The target is the UPF0260 protein BFR47_06695 from Pseudomonadota.

Target sequence: MQADFWYTKSLEEMSDGEWEALCDGCGKCCLNKLIDEDTDELVHTNVACELLNTHSCACSDYGNRFAKVPDCLKITRDKLDDYYWLPSTCAYRLLAEGQSLPSWHPLRTGSKSAMHKAGQSVRGKVVPESRAGNWEDHIITWAR

Starting minibinder sequence: NSAREAAELLAEIERLLRILGGYPPSDDLVRRYYERATERVARGGMSLRRQRRRIRILRKLIESAAREAAQ

In silico complex, binder last:
Amino acid sequence: MQADFWYTKSLEEMSDGEWEALCDGCGKCCLNKLIDEDTDELVHTNVACELLNTHSCACSDYGNRFAKVPDCLKITRDKLDDYYWLPSTCAYRLLAEGQSLPSWHPLRTGSKSAMHKAGQSVRGKVVPESRAGNWEDHIITWAR
Amino acid sequence: NSAREAAELLAEIERLLRILGGYPPSDDLVRRYYERATERVARGGMSLRRQRRRIRILRKLIESAAREAAQ
């Protein structure tokens, strides 16, 4: 992995390892969403995917996630034209928009600690699917 | 009558906006949801239960956006 590759490489030039390292591990993409039938708005919830570890904000079975969760998000270089549906803090979205990584990003700080302290992960803010009940009671705005 | 009840619900949401986030709402999602929901309520043909659901969801959005802005 080349040092500072997010400054020196285009998205197309990145290795698969560099591409995967862009993910800050915030967990926002693992939250369930509703499409409101009366307004056509996409509304986020704090109801977390069954595989998400709500403390580490990491997928508990990353290798099998697509088999266990068919709707699981896969972010690829050739589908970044739709990056606007990603969280506003997502490195993939930021770099596709020509922006820099946030100062708290794990690639810049060496760990996820600054991200969690800045309130930019789902840690402590979510409920698992099994405990959620009615998802309309879990509507949020901070994961957009 | 359902038109009167709809007007009362919309008035309640305007009071909530003024207390929590200002009126008109500055948050893009809250504003879009507010505009679309109030248009659907005003158009009629929506049951009171669905109207109350729209107001409940809008309240959740307003409260979440206000909490986010306060950080």
């Amino acid at each position: 992995m080349q040092a500072d590759f997010w400054y020196t490489k285009s998205l197309e030039e990145m290795s698969d390892g560099e591409w995967e390292a862009l993910c800050d591990g915030c967990g926002k993409c693992c939250l369930n969403k509703l499409i409101d039938e009366d307004t056509d708005e996409l509304v986020h919830t704090n109801v977390a995917c069954e595989l998400l570890n709500t403390h580490s904000c990491a997928c508990s079975d990353y290798g099998n996630r697509f088999a266990k969760v068919p709707d699981c998000l896969k972010i690829t270089r050739d589908k970044l034209d739709d990056y606007y549906w990603l969280p506003s803090t997502c490195a993939y979205r930021l770099l596709a928009e020509g922006q820099s990584l946030p100062s708290w990003h794990p690639l810049r700080t060496g760990s996820k600690s600054a991200m969690h302290k800045a309130g930019q992960s789902v840690r402590g803010k979510v409920v698992p699917e099994s405990r959620a009940g009615n998802w309309e009671d879990h509507i949020i705005t901070w994961a957009r | 009558n359902s038109a009167r009840e709809a007007a009362e619900l919309l008035a309640e949401i305007e009071r909530l906006l003024r207390i929590l986030g200002g009126y008109p709402p500055s948050d893009d999602l809250v504003r879009r949801y507010y505009e679309r929901a109030t248009e659907r309520v005003a158009r009629g043909g929506m049951s009171l239960r669905r109207q109350r659901r729209r107001i409940r969801i809008l309240r959740k959005l307003i409260e979440s956006a206000a909490r986010e802005a306060a950080q």

All structures here are computer models, and all effects on binding are predicted from them rather than measured.

## Mutant 1: R53F+R54E+R56N

R53F+R54E+R56N scores below the starting design, our initial baseline. The original arginines, on binder helix 3, form salt bridges: Arg53 and Arg56 with target Glu136, and Arg54 with target Asp36 and Asp38. The mutant cannot be placed reliably, so its contacts are unknown. Removing positive charges and setting a glutamate beside aspartates probably suits this acidic surface poorly.

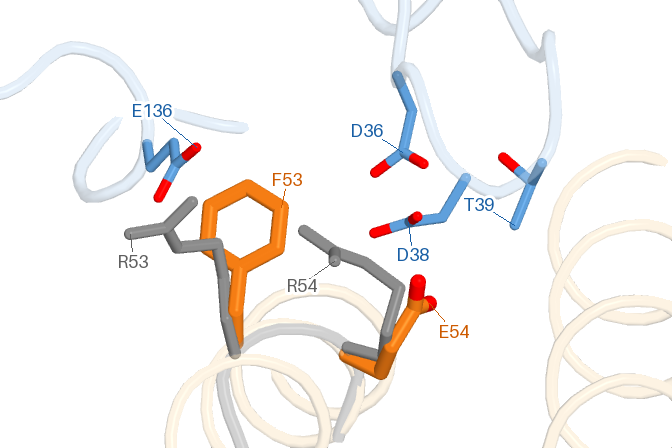
R54E and R53F laid onto the baseline pose near target Asp36, Asp38 and Glu136, with old side chains gray, new ones orange and target residues blue. These views use one predicted model apiece and draw its polar contacts as dashes; the discussion ignores those that don't recur across predictions.

## Mutant 2: R54K

With R54K, the modelled interface improves greatly. Binder Lys54 keeps the salt bridges to target Asp36 and Asp38, and now rests against Asp36 as well as Asp38. Lysine carries the same charge as arginine on a smaller end group, which may fit these carboxylates more closely. This mutant becomes the baseline.

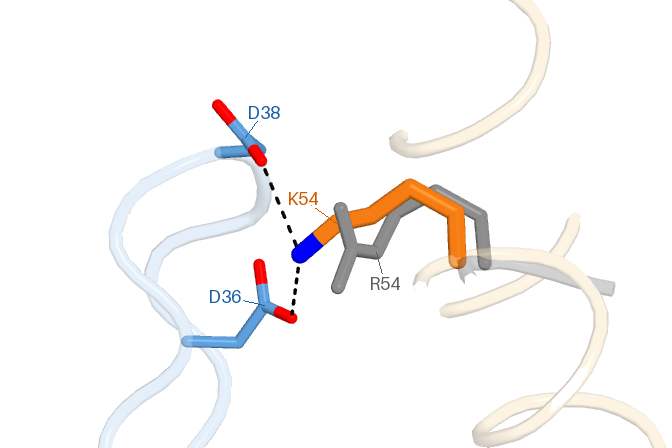
R54K beside target Asp36 and Asp38.

## Mutant 3: Y33R+L61N

Y33R+L61N is predicted to be very damaging. In the baseline, Tyr33 on binder helix 2 hydrogen-bonds to target Asp36 and lies against Thr39 and Glu41, while binder Leu61 touches target Ile139. No dependable binding geometry emerges for the mutant. Losing the aromatic ring, the hydrophobic leucine or both may cost more than an added positive charge can repay.

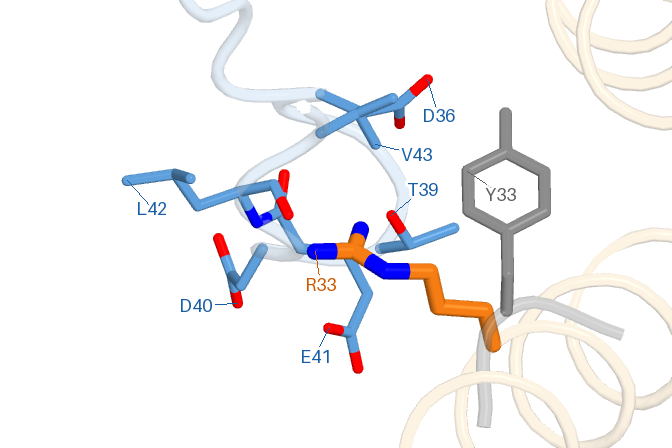
Y33R superimposed on the baseline pose, with target residues including Asp36, Thr39 and Glu41.

## Mutant 4: R59E

Predicted affinity is much lower with R59E. Arg59, on binder helix 3, has no persistent contact with the target, and the mutant's placement is uncertain, so contacts do not explain the result. The charge reversal might weaken long-range attraction to the acidic site or disturb the binder's own helix.

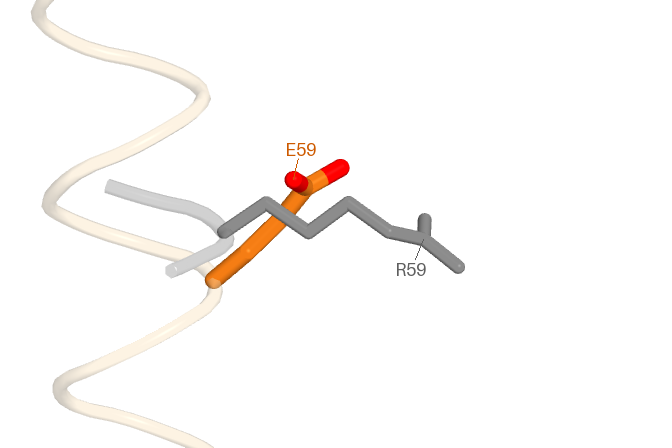
R59E, with no target residue near enough to be drawn.

## Mutant 5: S26E+L61M

S26E+L61M is expected to enhance affinity. Binder loop position 26 makes no lasting target contact before or after. On helix 3, Met61 meets target Thr141, whereas the leucine met Ile139. Binder Leu29 also gains contact with target Thr141, and binder Ile57 with target Val43, while some contacts with target Thr39 and Asp137 disappear. Flexible methionine may let this patch settle better, although its effect is not isolated. Both replacements enter the baseline.

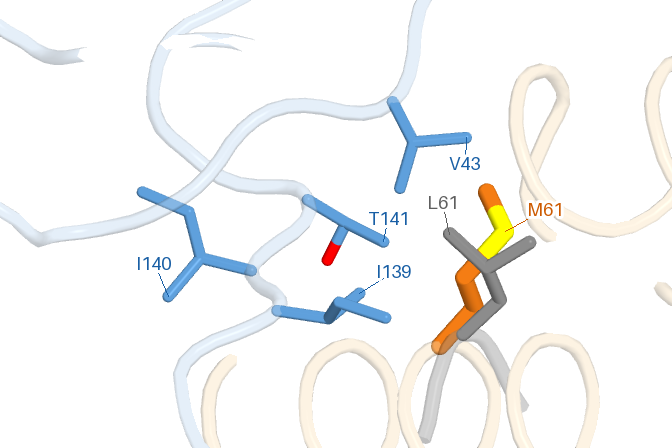
L61M among target Val43, Ile139, Ile140 and Thr141.

## Mutant 6: L29I+A37S+I57L

L29I+A37S+I57L scores far below the baseline. Before the change, binder Leu29 lies against target Thr141 and Arg144, binder Ala37 grazes target Thr39, and binder Ile57 sits on target Val43 and Ile139. The mutant has no trustworthy pose. Exchanging leucine and isoleucine preserves hydrophobicity but moves the branch point, so shape may matter here, though the serine could also contribute.

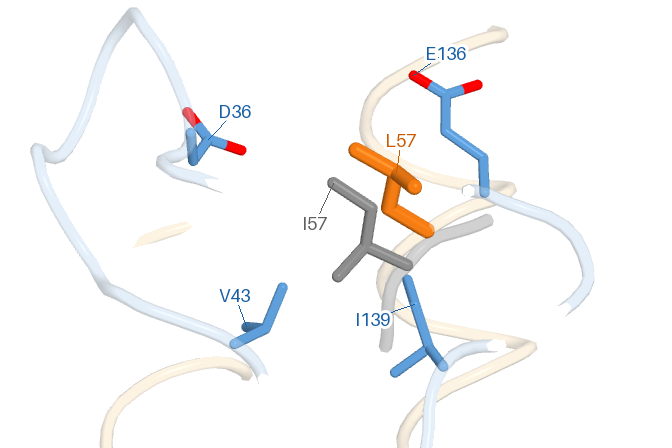
I57L with target Asp36, Val43, Glu136 and Ile139.

## Mutant 7: A37V+M46E+S64E

A37V+M46E+S64E is expected to reduce affinity sharply. In the baseline, Met46 in a binder loop touches target Asp38, and Ser64 on helix 3 hydrogen-bonds to target Thr141, including its backbone. The new contacts cannot be assigned. Plausibly, Glu46 repels the aspartate and Glu64 is too long to reproduce serine's bonds. Binder Val37 also adds bulk near target Thr39.

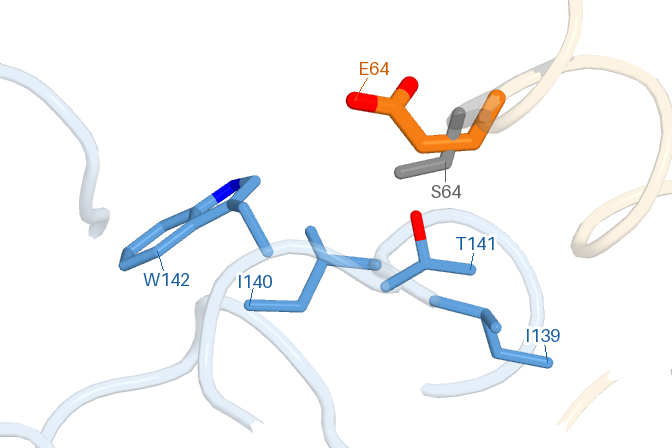
S64E alongside target Ile139, Ile140, Thr141 and Trp142.

## Mutant 8: D28K+L29T+K54Y

For D28K+L29T+K54Y, predicted affinity is far lower. Target Arg144 normally pairs with binder Asp28 and touches binder Leu29, while binder Lys54 bridges target Asp36 and Asp38. Modelling finds no convincing arrangement for the mutant. The loss of complementary charge in both places is a likely cause, and threonine also offers less nonpolar surface than leucine.

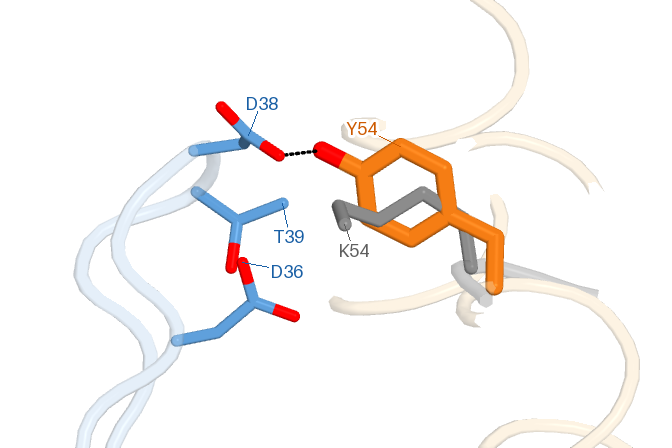
K54Y near target Asp36, Asp38 and Thr39.

## Mutant 9: L29F

The modelled interface deteriorates markedly with L29F. On binder helix 2, the new ring keeps leucine's contact with target Arg144 but exchanges Thr141 for Glu41. Binder Met61 takes over from Ile57 against target Val43, and binder Arg53 loses a salt bridge to target Asp36. In this baseline, the larger side chain seems to shift the surrounding fit unfavorably.

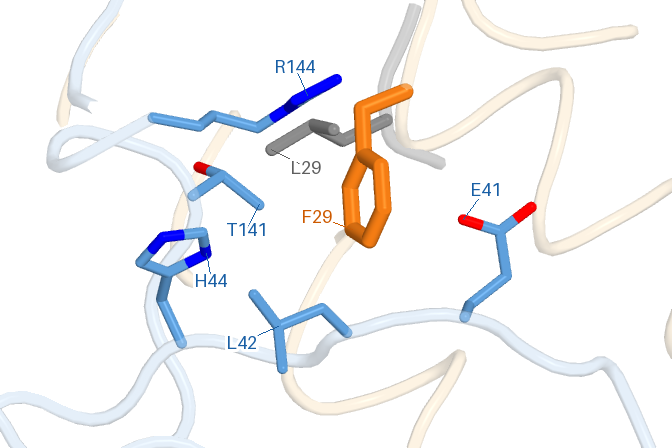
L29F with target residues including Glu41, Thr141 and Arg144.

## Mutant 10: P24M

P24M scores below the baseline. Neither proline nor methionine at this binder loop position holds a steady target contact here. Elsewhere, binder Tyr33 gains contact with target Thr39, and binder Glu68 gains a salt bridge to target Arg144. These gains leave the decline unexplained, and they show that added contacts need not mean a better design.

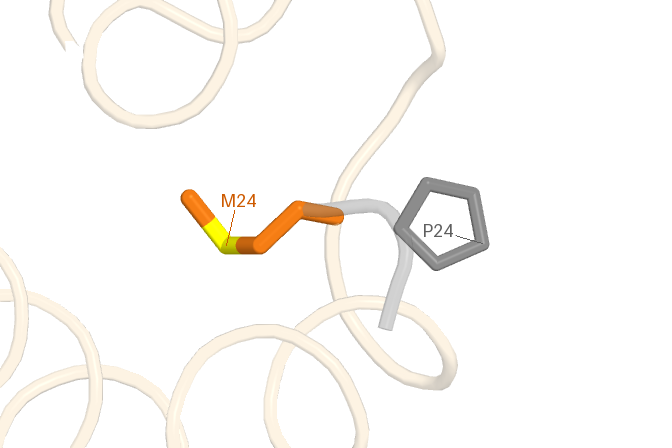
P24M, with the old binder laid onto the new pose and no target residue close enough to show.

## Mutant 11: R40H+K54L+M61I

R40H+K54L+M61I is predicted to be severely damaging. In the baseline, binder Arg40 touches target Asp38, binder Lys54 pairs with target Asp36 and Asp38, and binder Met61 meets target Thr141. How the mutant would sit is unclear. A leucine facing the aspartates leaves their charge less compensated, a reasonable suspect, but the other replacements may share the blame.

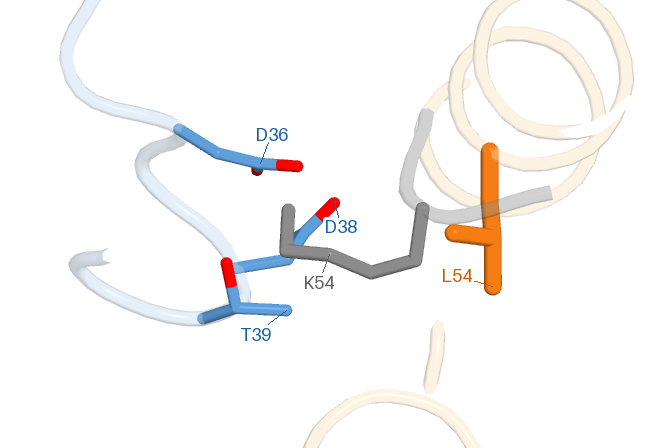
K54L beside target Asp36, Asp38 and Thr39.

## Mutant 12: A37I+R50K

With A37I+R50K, the modelled interface deteriorates substantially. Locally, little looks amiss: binder Ile37 makes fuller contact with target Thr39, and Lys50 on helix 3 keeps arginine's salt bridge to target Asp38 while adding Glu37. Farther away, however, binder Asp27, Leu29 and Arg53 lose target Arg144, Thr141 and Asp36, respectively. The local gains may come at the price of displacing the rest of the binder.

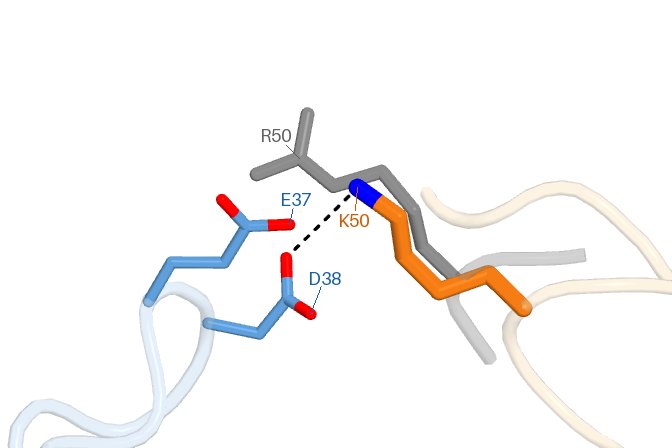
R50K next to target Glu37 and Asp38.

## Mutant 13: L29F+R50K

L29F+R50K is expected to reduce affinity greatly. It alters both the binder leucine lying against target Thr141 and Arg144 and the binder arginine paired with target Asp38, and it yields no reliable complex. Since L29F alone already scores poorly on this baseline, the lysine need not be responsible.

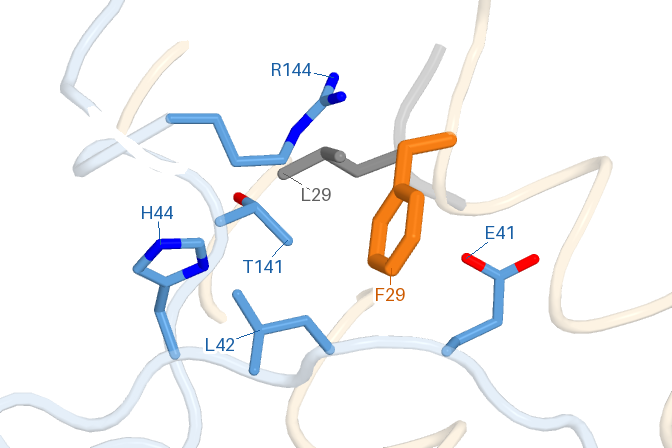
L29F near target Glu41, Leu42, His44, Thr141 and Arg144.

## Mutant 14: A6S+P24M+L29F

A6S+P24M+L29F is predicted to be advantageous, and it becomes the baseline. Position 6, on binder helix 1, has no regular target contact as either residue. Binder Met24 now reaches target Thr141 and Arg144, which proline did not, while binder Phe29 lies against target Glu41 and Arg144. Binder Arg36 gains a hydrogen bond to the backbone of target Thr39, although binder Arg53 and Lys54 give up some contacts.

Recall that P24M and L29F each score below the baseline alone. Together they may complement each other, with methionine covering the threonine that position 29 leaves behind. A contribution from A6S cannot be excluded.

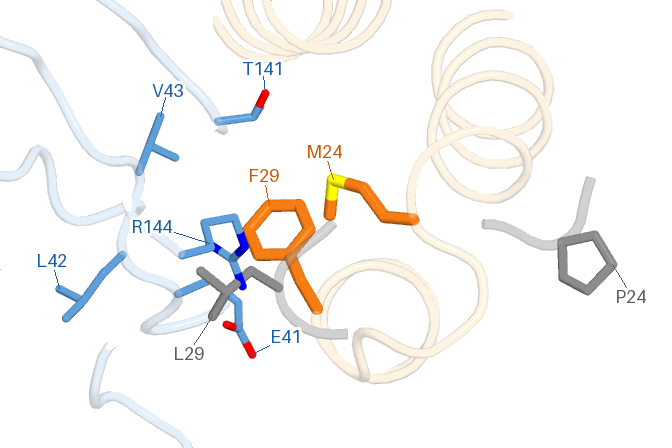
L29F and P24M near target Glu41, Thr141 and Arg144, with the old binder laid onto the new pose.

## Mutant 15: D27Y+R56Y

Predicted affinity is much lower for D27Y+R56Y. Salt bridges from binder Asp27 to target Arg144 and from binder Arg56 to target Glu136 give way to tyrosine contacts with the same partners, and Tyr56 hydrogen-bonds to target Asp137. Binder Met24 also loses its hold on the target. Neutral rings may be poor substitutes for these charge pairs, and Tyr27 may unsettle the loop.

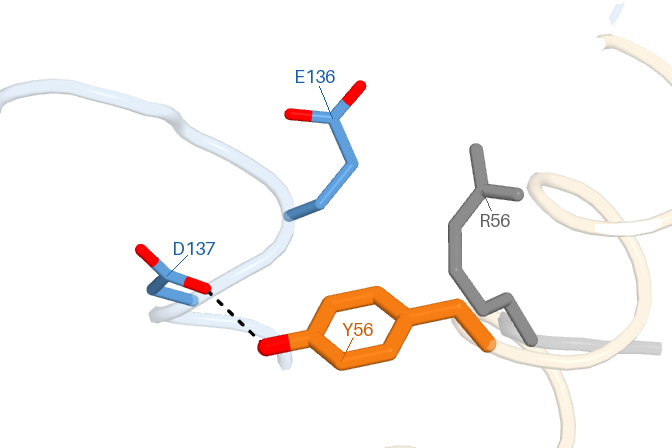
R56Y beside target Glu136 and Asp137.

## Mutant 16: R36T+R50K+R53H

R36T+R50K+R53H is predicted to be tolerated, scoring about level with the baseline, which is retained. Binder Thr36 still touches target Thr39 but lacks arginine's hydrogen bond to that backbone and its salt bridge to target Glu41. Binder Lys50 preserves the bridges to target Glu37 and Asp38. Binder His53 hydrogen-bonds to target Glu136, which Arg53 only brushed. Gains and losses appear to cancel.

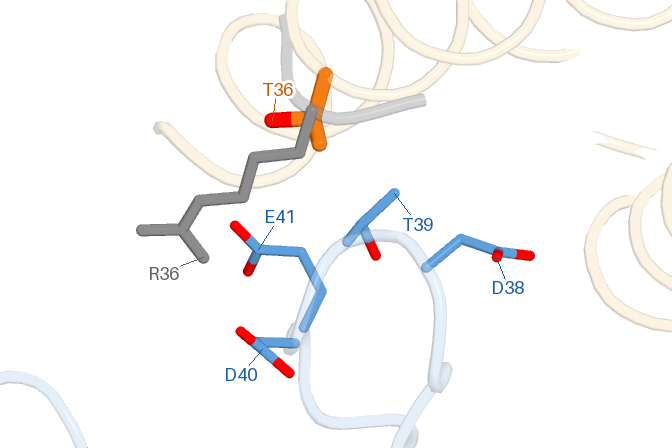
R36T with target Asp38, Thr39, Asp40 and Glu41.

## Mutant 17: K54N+K60T

The modelled interface deteriorates strongly with K54N+K60T. Binder Asn54 offers a hydrogen bond to target Asp38 in place of lysine's salt bridges to Asp36 and Asp38. Binder Thr60 stays against target Ile139 but loses the contact with Glu136 and the salt bridge to Asp137. Short, neutral side chains probably lack the reach and charge that suit these acidic patches, though the two effects cannot be separated.

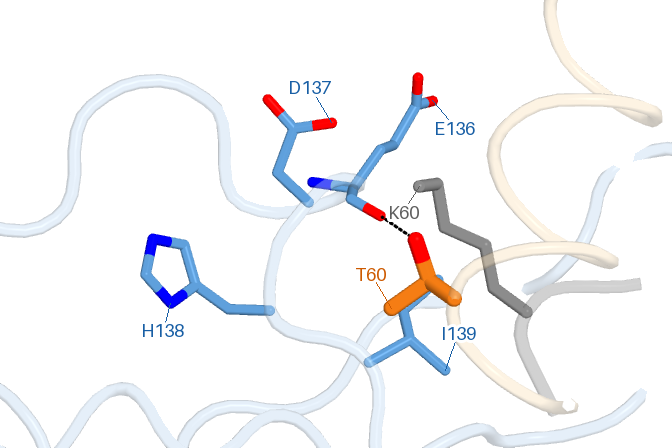
K60T near target Glu136, Asp137, His138 and Ile139.

## The final design and what the target wants

The best design is mutant 14, which carries A6S+P24M+S26E+L29F+R54K+L61M and scores far above the start.

Final sequence: NSARESAELLAEIERLLRILGGYMPEDDFVRRYYERATERVARGGMSLRRQRRKIRILRKMIESAAREAAQ

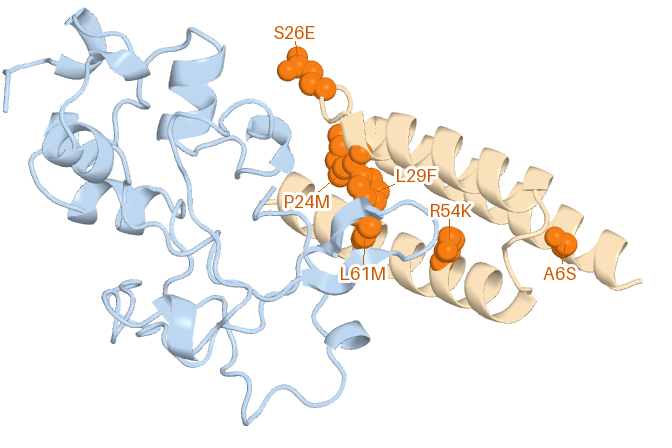
The whole final complex, with the target pale blue, the binder pale orange and side chains that differ from the start as orange spheres.

The predictions favor positive side chains facing the target's acidic patches. Binder Arg40, Arg50 and Lys54 engage the target stretch from Asp36 to Asp38, with lysine at 54 the clearest individual gain. Binder Arg32 and Arg36 pair with target Glu41, and binder Arg56 and Lys60 with target Glu136 and Asp137. Target Arg144 takes the opposite charge, supplied by binder Asp27.

Among these charges, the models favor closely fitted neutral residues: hydrophobic Ile57 and Met61 over target Val43 and Ile139, aromatic Tyr33 hydrogen-bonded to target Asp36, and small, polar Ser64 against target Thr141. Binder Met24 and Phe29, beside target Arg144, are favored only in combination, in a design that also carries Ser6.

The predictions argue against neutral or acidic residues at binder position 54, against reversing the charge at 59, and against assuming that similar hydrophobic residues are interchangeable. Most mutants that remove salt bridges fare poorly, although binder positions 36, 50 and 53 show some latitude when changed together.